The target is a cytochrome c domain-containing protein from Campylobacterota.

Target sequence: MKRLLFLLPLLLCADEDFISHYEYGEMLYNQPRGVSCAECHGESGEGKVIVEFRDIHGKKVLRGPDIRKESLTSMINSVNSYHKIMPRYYLTDEEVKAIYDYLQKKNSEYLCESEEGNATK

Starting minibinder sequence: GNEFEENVDNLSDEQIIEIIILIFSRSIKGMPFKQAEEEYEYFLDHQVYYYEDLSPELREKLKEELEEFYKKMKEEYKKKGEIQ

This is the structural model for those sequences.
Amino acid sequence: MKRLLFLLPLLLCADEDFISHYEYGEMLYNQPRGVSCAECHGESGEGKVIVEFRDIHGKKVLRGPDIRKESLTSMINSVNSYHKIMPRYYLTDEEVKAIYDYLQKKNSEYLCESEEGNATK
Amino acid sequence: GNEFEENVDNLSDEQIIEIIILIFSRSIKGMPFKQAEEEYEYFLDHQVYYYEDLSPELREKLKEELEEFYKKMKEEYKKKGEIQ
């Protein structure tokens, strides 16, 4: 009748998500549902050439900007703002913070070096 | 320098559609077909409406071009033996 039911739920719970905050931010940055942030902003947020095109002034490139130094507030505003190429995402402030924290940690050496360069005076 | 804002302002609506599809194509590159198909369905049913700069007519054109993209994508997966 009853008996051994309790072992099966524990197995299912062991398959549940225990990803770190960093891994969660990485997942959202690379697969936020739909267009990946990385395809415009690069693997680490460093910026990326999207496409080359020509206009009346000659050969031009469309480049997704470097976002490694963007503040959290600015990133939240950008994700929820109106753009021609970047869609709005239905991401909460908490989800955007996870992306922000991921990029900060991923780029910690770059960000530290940039501050040293600026402070050499 | 970086000319992003100037270059975006100089794009035609048709070029914007082509770039959106190009970026989506890259976002799913390397995925197993089932995952790529799920991303396509989400993009078509939801994220297309998040391009608020596009007129309703251009959004419909974007959807038509995505459907053409899906047909080509499916044929490529089949040709490479990743689906039956």

Nothing here was measured: every structure and every effect on binding is a computed prediction.

## Trial 1: Position 28

Binder isoleucine 28, a first-helix residue with no lasting target contact, is changed to valine. Predicted affinity rises, and the variant becomes the template, the design on which further substitutions are made. Valine makes no steady contact either, and binder Phe4 loses target Pro65, so the contacts do not explain the gain.

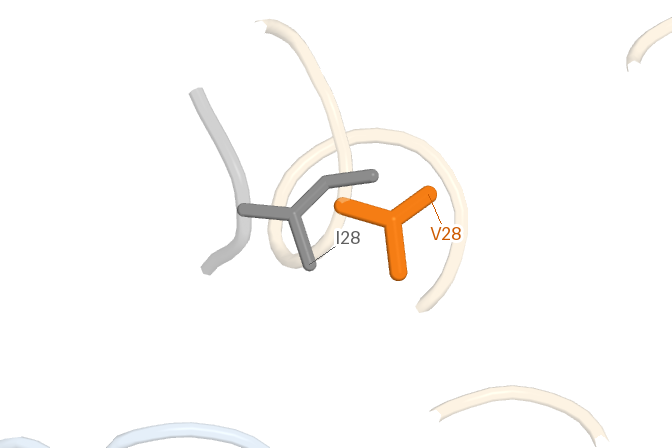
Isoleucine 28 to valine, with the old side chain gray and the new orange; target residues, blue in close-ups, are too distant to appear. Throughout, dashed lines are the polar contacts of just the one model drawn; only those that persist from model to model count as bonds in the text.

## Trial 2: Positions 9 and 11

In the binder's N-terminal loop, aspartate 9 goes to glutamate and leucine 11 to isoleucine. Asp9 forms a salt bridge with target Lys84, and Leu11 rests against target Phe53. The pair does essentially nothing to predicted binding, and the template stays. Ile11 additionally reaches target Leu62, while Glu9 gives up the bridge; the effects may cancel, or both be small.

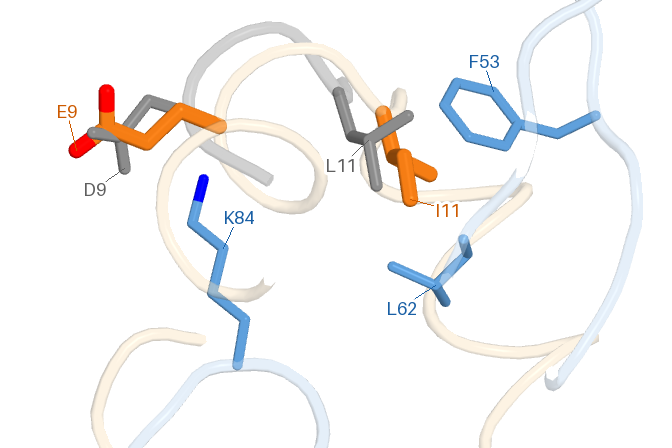
Leucine 11 to isoleucine and aspartate 9 to glutamate, with target Phe53, Leu62 and Lys84.

## Trial 3: Position 19

First-helix isoleucine 19, seated against target Val51, Leu62 and Ile85, is changed to methionine. The binder is predicted to hold far less tightly, and the substitution is dropped. No reliable bound arrangement emerges. This hydrophobic patch may need the compact, branched shape of isoleucine, which flexible methionine lacks.

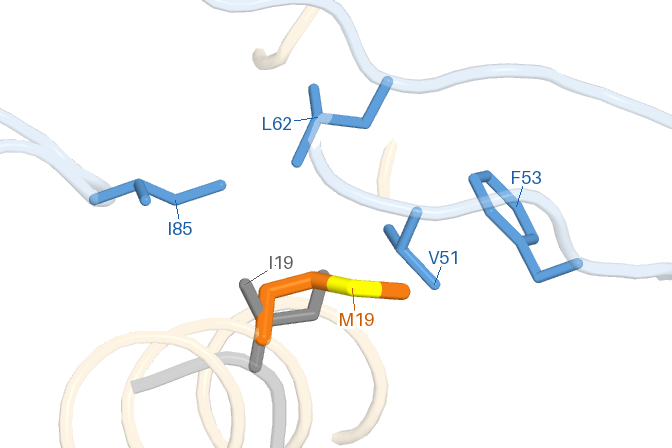
Isoleucine 19 to methionine, with target Val51, Phe53, Leu62 and Ile85.

## Trial 4: Positions 5, 8, 11 and 53

Four binder loop residues change: glutamate 5 to lysine, valine 8 to alanine, leucine 11 to serine and aspartate 53 to leucine. On the target, Val61 and Arg63 graze binder Glu5, Lys84 meets Val8, and Phe53 meets Leu11; binder Asp53 has no steady partner. The computed verdict is strongly detrimental, and the template stands. The variant cannot be placed with confidence. Loss of nonpolar surface at positions 8 and 11 is a plausible cause, though not an isolated one.

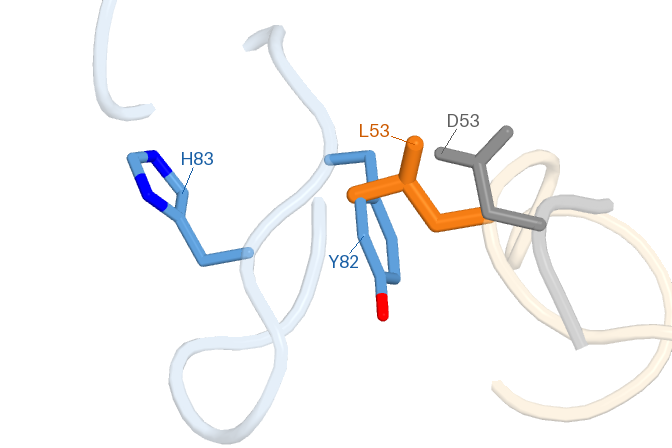
Aspartate 53 to leucine, overlaid on the template's pose, with target Tyr82 and His83.

## Trial 5: Positions 8 and 22

Binder valine 8, which touches target Lys84, and first-helix leucine 22, which touches target Val51, are both changed to alanine. The variant loses predicted affinity and is set aside. Ala8 only brushes target Lys84 and Ile85, and Ala22 has no steady partner. Methyl groups are probably too short to cover these surfaces.

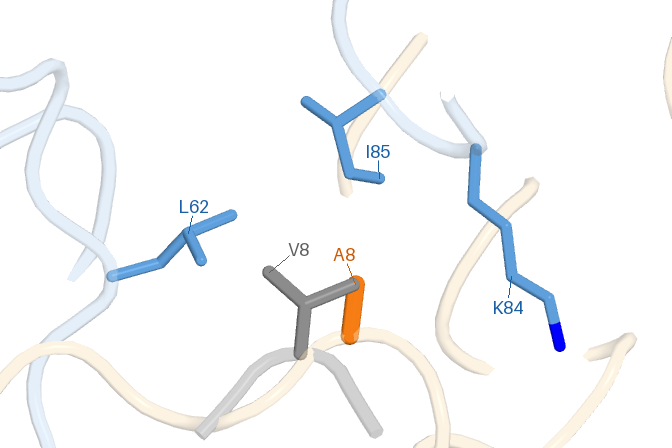
Valine 8 to alanine, with target Leu62, Lys84 and Ile85.

## Trial 6: Positions 2, 3, 4 and 15

The substitutions are asparagine 2 to proline, glutamate 3 to tyrosine, phenylalanine 4 to lysine and, in the first helix, glutamine 15 to lysine. Binder Glu3 lies against target Lys59 and Val61, ion-pairing with the lysine, and Phe4 bonds to both, backbone to backbone. Binder Asn2 is unengaged, and Gln15 grazes target Phe53.

Predicted affinity rises, and all four enter the template. Tyr3 spreads across target Glu52, Lys59, Lys60 and Val61, while Lys4 keeps the backbone bonds and touches target Lys60. Pro2 and Lys15 make only glancing contact. A ring lying across the target's strands may explain the gain, but no substitution is tested alone.

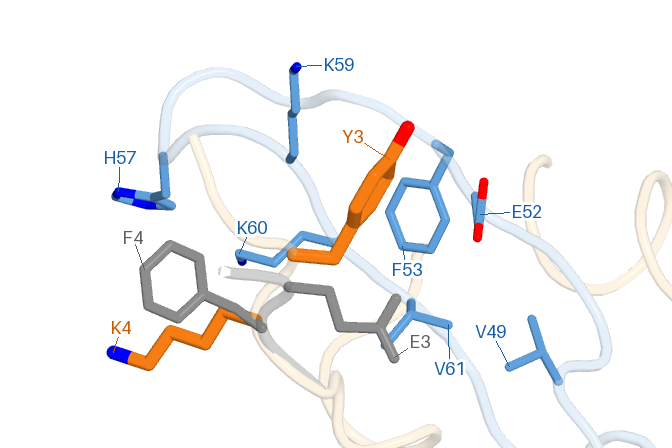
Glutamate 3 to tyrosine and phenylalanine 4 to lysine, with target Glu52, Lys59, Lys60 and Val61.

## Trial 7: Positions 2, 3, 43 and 53

Proline 2 goes to isoleucine, tyrosine 3 to phenylalanine, phenylalanine 43 to leucine and aspartate 53 to glutamate. The first two sit by the target's strands, second-helix Phe43 touches target Val35, and Asp53 now ion-pairs with target Lys84. The set greatly reduces predicted binding and is discarded. Ile2 and Leu43 lack steady partners, Phe3 and Glu53 only skim the target, and binder Lys4 loses its backbone bonds. The N-terminal loop seems to come away from the strand.

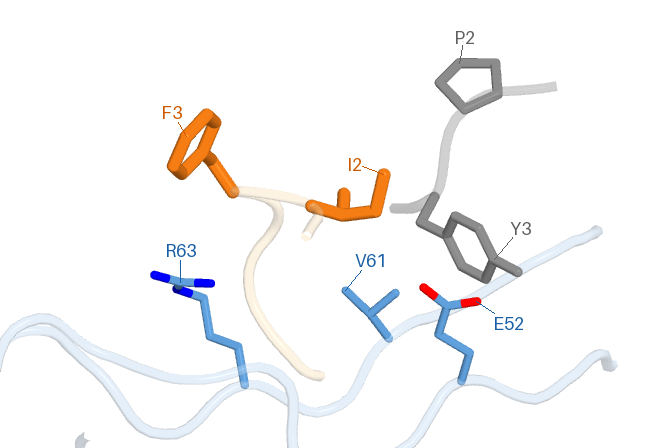
Tyrosine 3 to phenylalanine and proline 2 to isoleucine, with the template overlaid on the new pose beside target Glu52, Val61 and Arg63.

## Trial 8: Position 9

Binder aspartate 9, now touching target Lys84 without a salt bridge, is changed to glutamate alone. The modelled binder holds about as tightly, so the template keeps aspartate. Glu9 meets the same lysine, suggesting that either length of acid serves here.

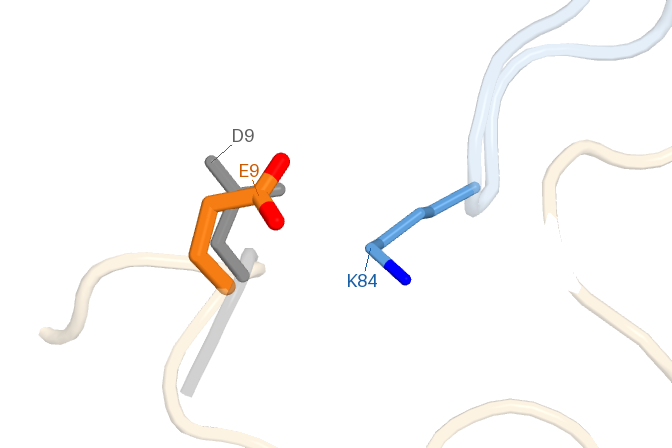
Aspartate 9 to glutamate, with target Lys84.

## Trial 9: Position 5

Binder glutamate 5, which leans on target Arg63, is changed to tyrosine. The substitution is computed to be detrimental and is not kept. Tyr5 reaches a broad target surface including Ile50, Leu62, Pro65 and Met86, but binder Tyr3 leaves target Glu52, Lys59 and Lys60. Accommodating the new ring apparently pulls the loop out of a better arrangement.

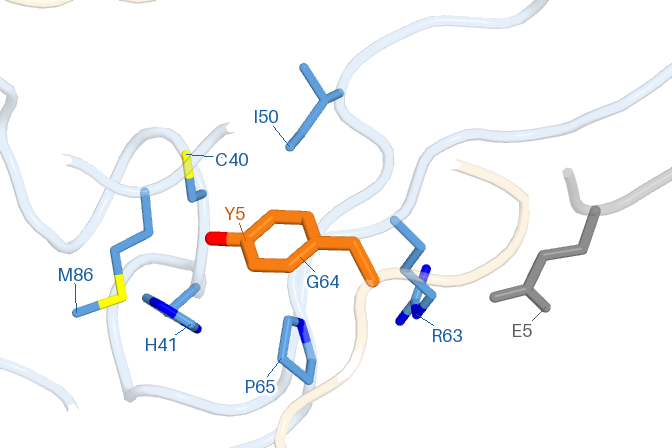
Glutamate 5 to tyrosine, with the template overlaid on the new pose beside target Ile50, Arg63, Pro65 and Met86.

## Trial 10: Positions 27 and 38

First-helix serine 27 goes to isoleucine and second-helix glutamate 38 to aspartate. Ser27 touches target Val35 and hydrogen-bonds to the backbone of target Ser36; Glu38 grazes target Arg33. The variant loses much predicted affinity, leaving the template unchanged. Ile27 contacts target Val35 and Glu39 but has no hydroxyl to offer, Asp38 disengages, and binder Glu39 loses its bond to target Gly34. The lost backbone bonds probably contribute.

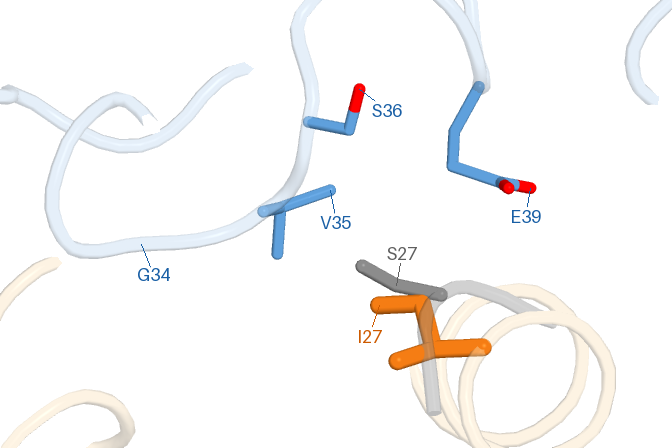
Serine 27 to isoleucine, with target Gly34, Val35, Ser36 and Glu39.

## Trial 11: Positions 3 and 23

Binder tyrosine 3, lying on the target's strands, goes to tryptophan, and first-helix isoleucine 23, against target Val35 and Cys40, to phenylalanine. Predicted affinity falls, and neither is retained. Trp3 keeps the tyrosine's partners, and Phe23 adds target Ile50, Val51 and Ile85. However, binder Ile19 loses target Leu62 and Leu22 loses target Val51, so the added bulk may displace its helical neighbours.

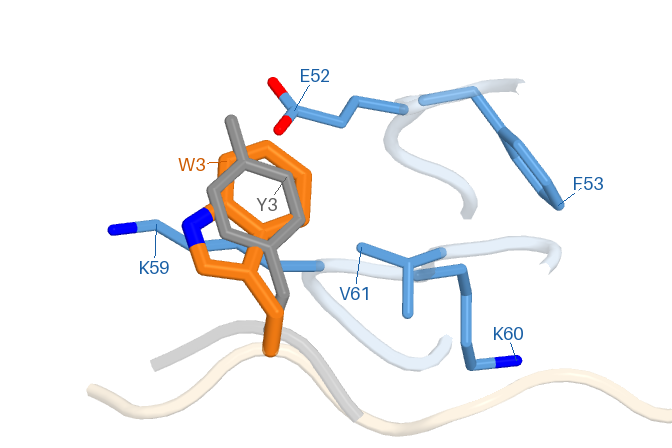
Tyrosine 3 to tryptophan, with target Glu52, Lys59, Lys60 and Val61.

## Trial 12: Positions 23, 26, 27 and 52

Isoleucine 23 goes to arginine, arginine 26 to valine, serine 27 to tryptophan and glutamate 52 to tyrosine. Ile23 touches target Val35 and Cys40, Arg26 and Ser27 bond to the target backbone at Ile50 and Ser36, and loop residue Glu52 meets target Tyr82.

Together the substitutions reduce predicted binding, and the template stays. Arg23 takes over the bond to target Ile50 and ion-pairs with target Glu39, but approaches the like charge of target Lys48. Trp27 keeps contact without the hydrogen bond, while Val26 and Tyr52 hardly reach the target. The new polar contacts seem not to repay these losses.

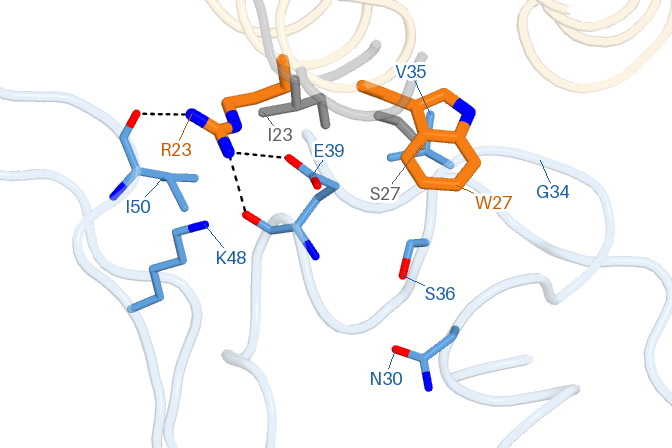
Isoleucine 23 to arginine and serine 27 to tryptophan, with target Val35, Ser36, Glu39, Lys48 and Ile50.

## Trial 13: Positions 19 and 52

Binder isoleucine 19, on target Val51, Leu62 and Ile85, goes to tryptophan, and glutamate 52, beside target Tyr82, to tyrosine. The binder is expected to hold less tightly, and both are dropped. Trp19 trades target Ile85 for Phe53, binder Leu11 and Leu22 lose hydrophobic contacts, and Tyr52 only brushes target Tyr82. Taken with the methionine result, this suggests that shape matters at position 19 as well as hydrophobicity.

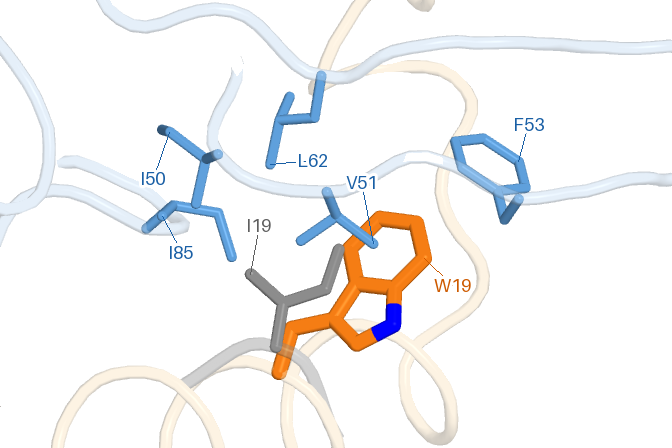
Isoleucine 19 to tryptophan, with target Val51, Phe53, Leu62 and Ile85.

## Trial 14: Positions 50 and 52

Tyrosine 50, ending the binder's second helix, goes to serine, and glutamate 52 to isoleucine. Both old residues touch target Tyr82, and Tyr50 also meets target Tyr90. The computed verdict is beneficial, and the pair joins the template. Ser50 hydrogen-bonds to the backbone of target Arg88. Ile52 lies along target Tyr82, His83 and Lys84, pairing its backbone with that of His83. The two may let this segment settle closer, although their shares cannot be separated.

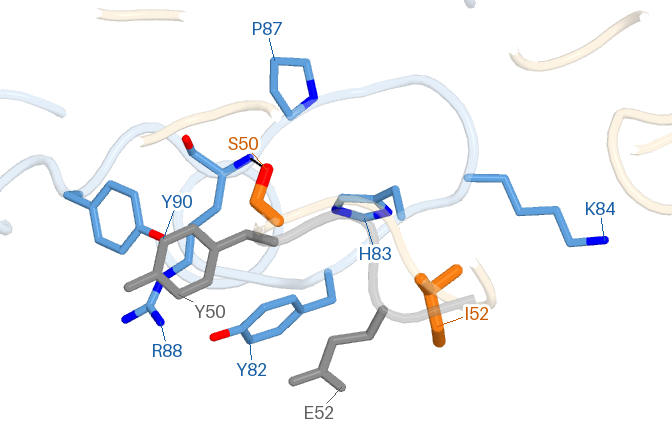
Tyrosine 50 to serine and glutamate 52 to isoleucine, with target Tyr82, His83, Lys84, Arg88 and Tyr90.

## Trial 15: Positions 3, 4, 6 and 51

Tyrosine 3 goes to alanine, lysine 4 and glutamate 6 to histidine, and tyrosine 51 to methionine. The first three hold the target strand from Lys59 to Val61, with Glu6 salt-bridged to target Lys60; loop residue Tyr51 covers target Lys84, Ile85 and Pro87. The variant suffers a large loss of predicted affinity and is discarded. Ala3 and His4 disengage, His6 retains only faint contact, and Met51 loses target Lys84. Release of the strand is the likeliest cause.

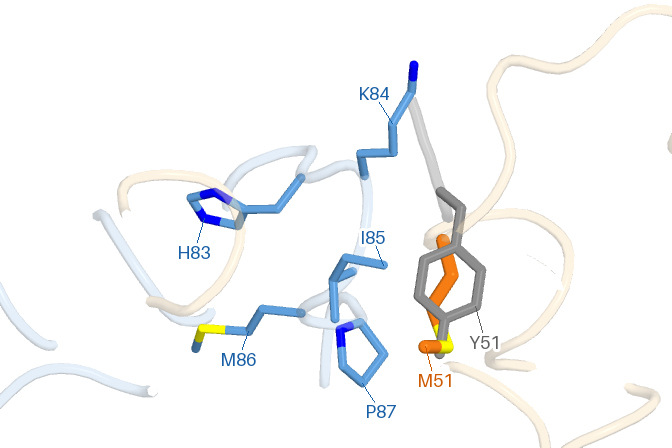
Tyrosine 51 to methionine, with target Lys84, Ile85 and Pro87.

## Trial 16: Positions 3 and 50

Two binder residues revert: tyrosine 3, on the target's strands, to glutamate, and serine 50, bonded to target Arg88, to tyrosine. Predicted affinity drops sharply, and the template stands. Glu3 finds no steady partner, and Tyr50 exchanges the backbone bond for a hydrogen bond to target Tyr90. Binder Ser27 also loses its bond to target Ser36. This supports a role for Tyr3, Ser50 or both.

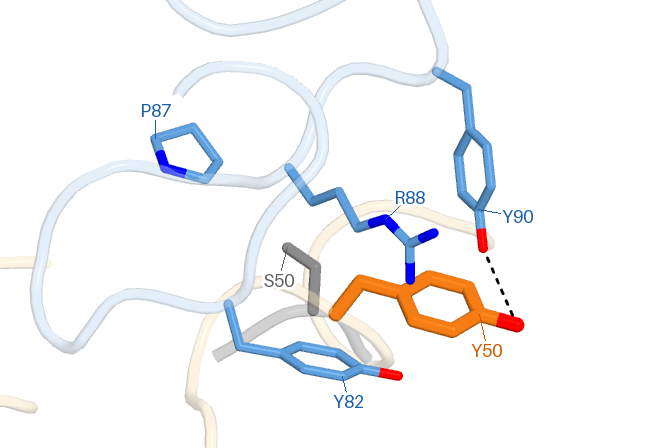
Serine 50 to tyrosine, with target Tyr82, Pro87, Arg88 and Tyr90.

## What the predictions favor

The best design is that of trial 14, which also carries the substitutions of trials 1 and 6 and is predicted to bind far better than the start.

Its sequence: GPYKEENVDNLSDEKIIEIIILIFSRSVKGMPFKQAEEEYEYFLDHQVYSYIDLSPELREKLKEELEEFYKKMKEEYKKKGEIQ

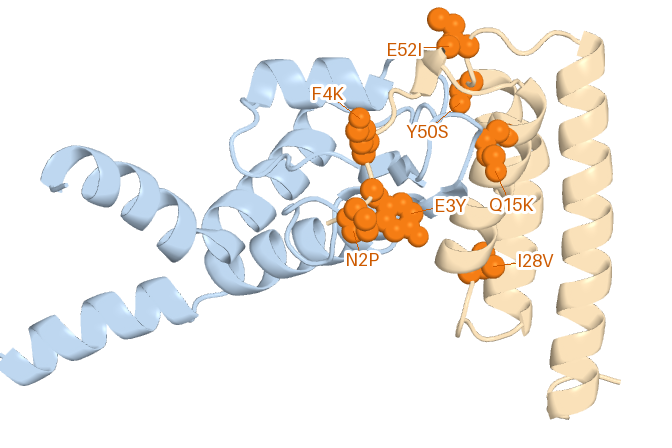
The final complex, with the target pale blue, the binder pale orange and side chains that differ from the start as orange spheres.

The predictions favor a hydrophobic centre of branched aliphatic side chains: binder Ile19 on target Val51, Leu62 and Ile85, flanked by binder Val8, Leu11, Leu22 and Ile23. Around it, they favor polar groups that reach the target's backbone, as binder Arg26, Ser27, Glu39, Gln47 and Ser50 do. At one edge, binder Tyr3 covers the target's strands while residues 4 and 6 pair with the backbone there. At another, binder Tyr51 and Ile52 lay largely nonpolar side chains along the target loop from Tyr82 to Pro87.

Single substitutions argue against methionine at binder position 19 and tyrosine at 5. Combined ones, less conclusively, argue against shrinking the hydrophobic residues, enlarging 19 or 23, replacing Ser27 with a bulky nonpolar group, or removing the ring at 3. Extra contacts tend not to improve predicted binding when they displace those already in place.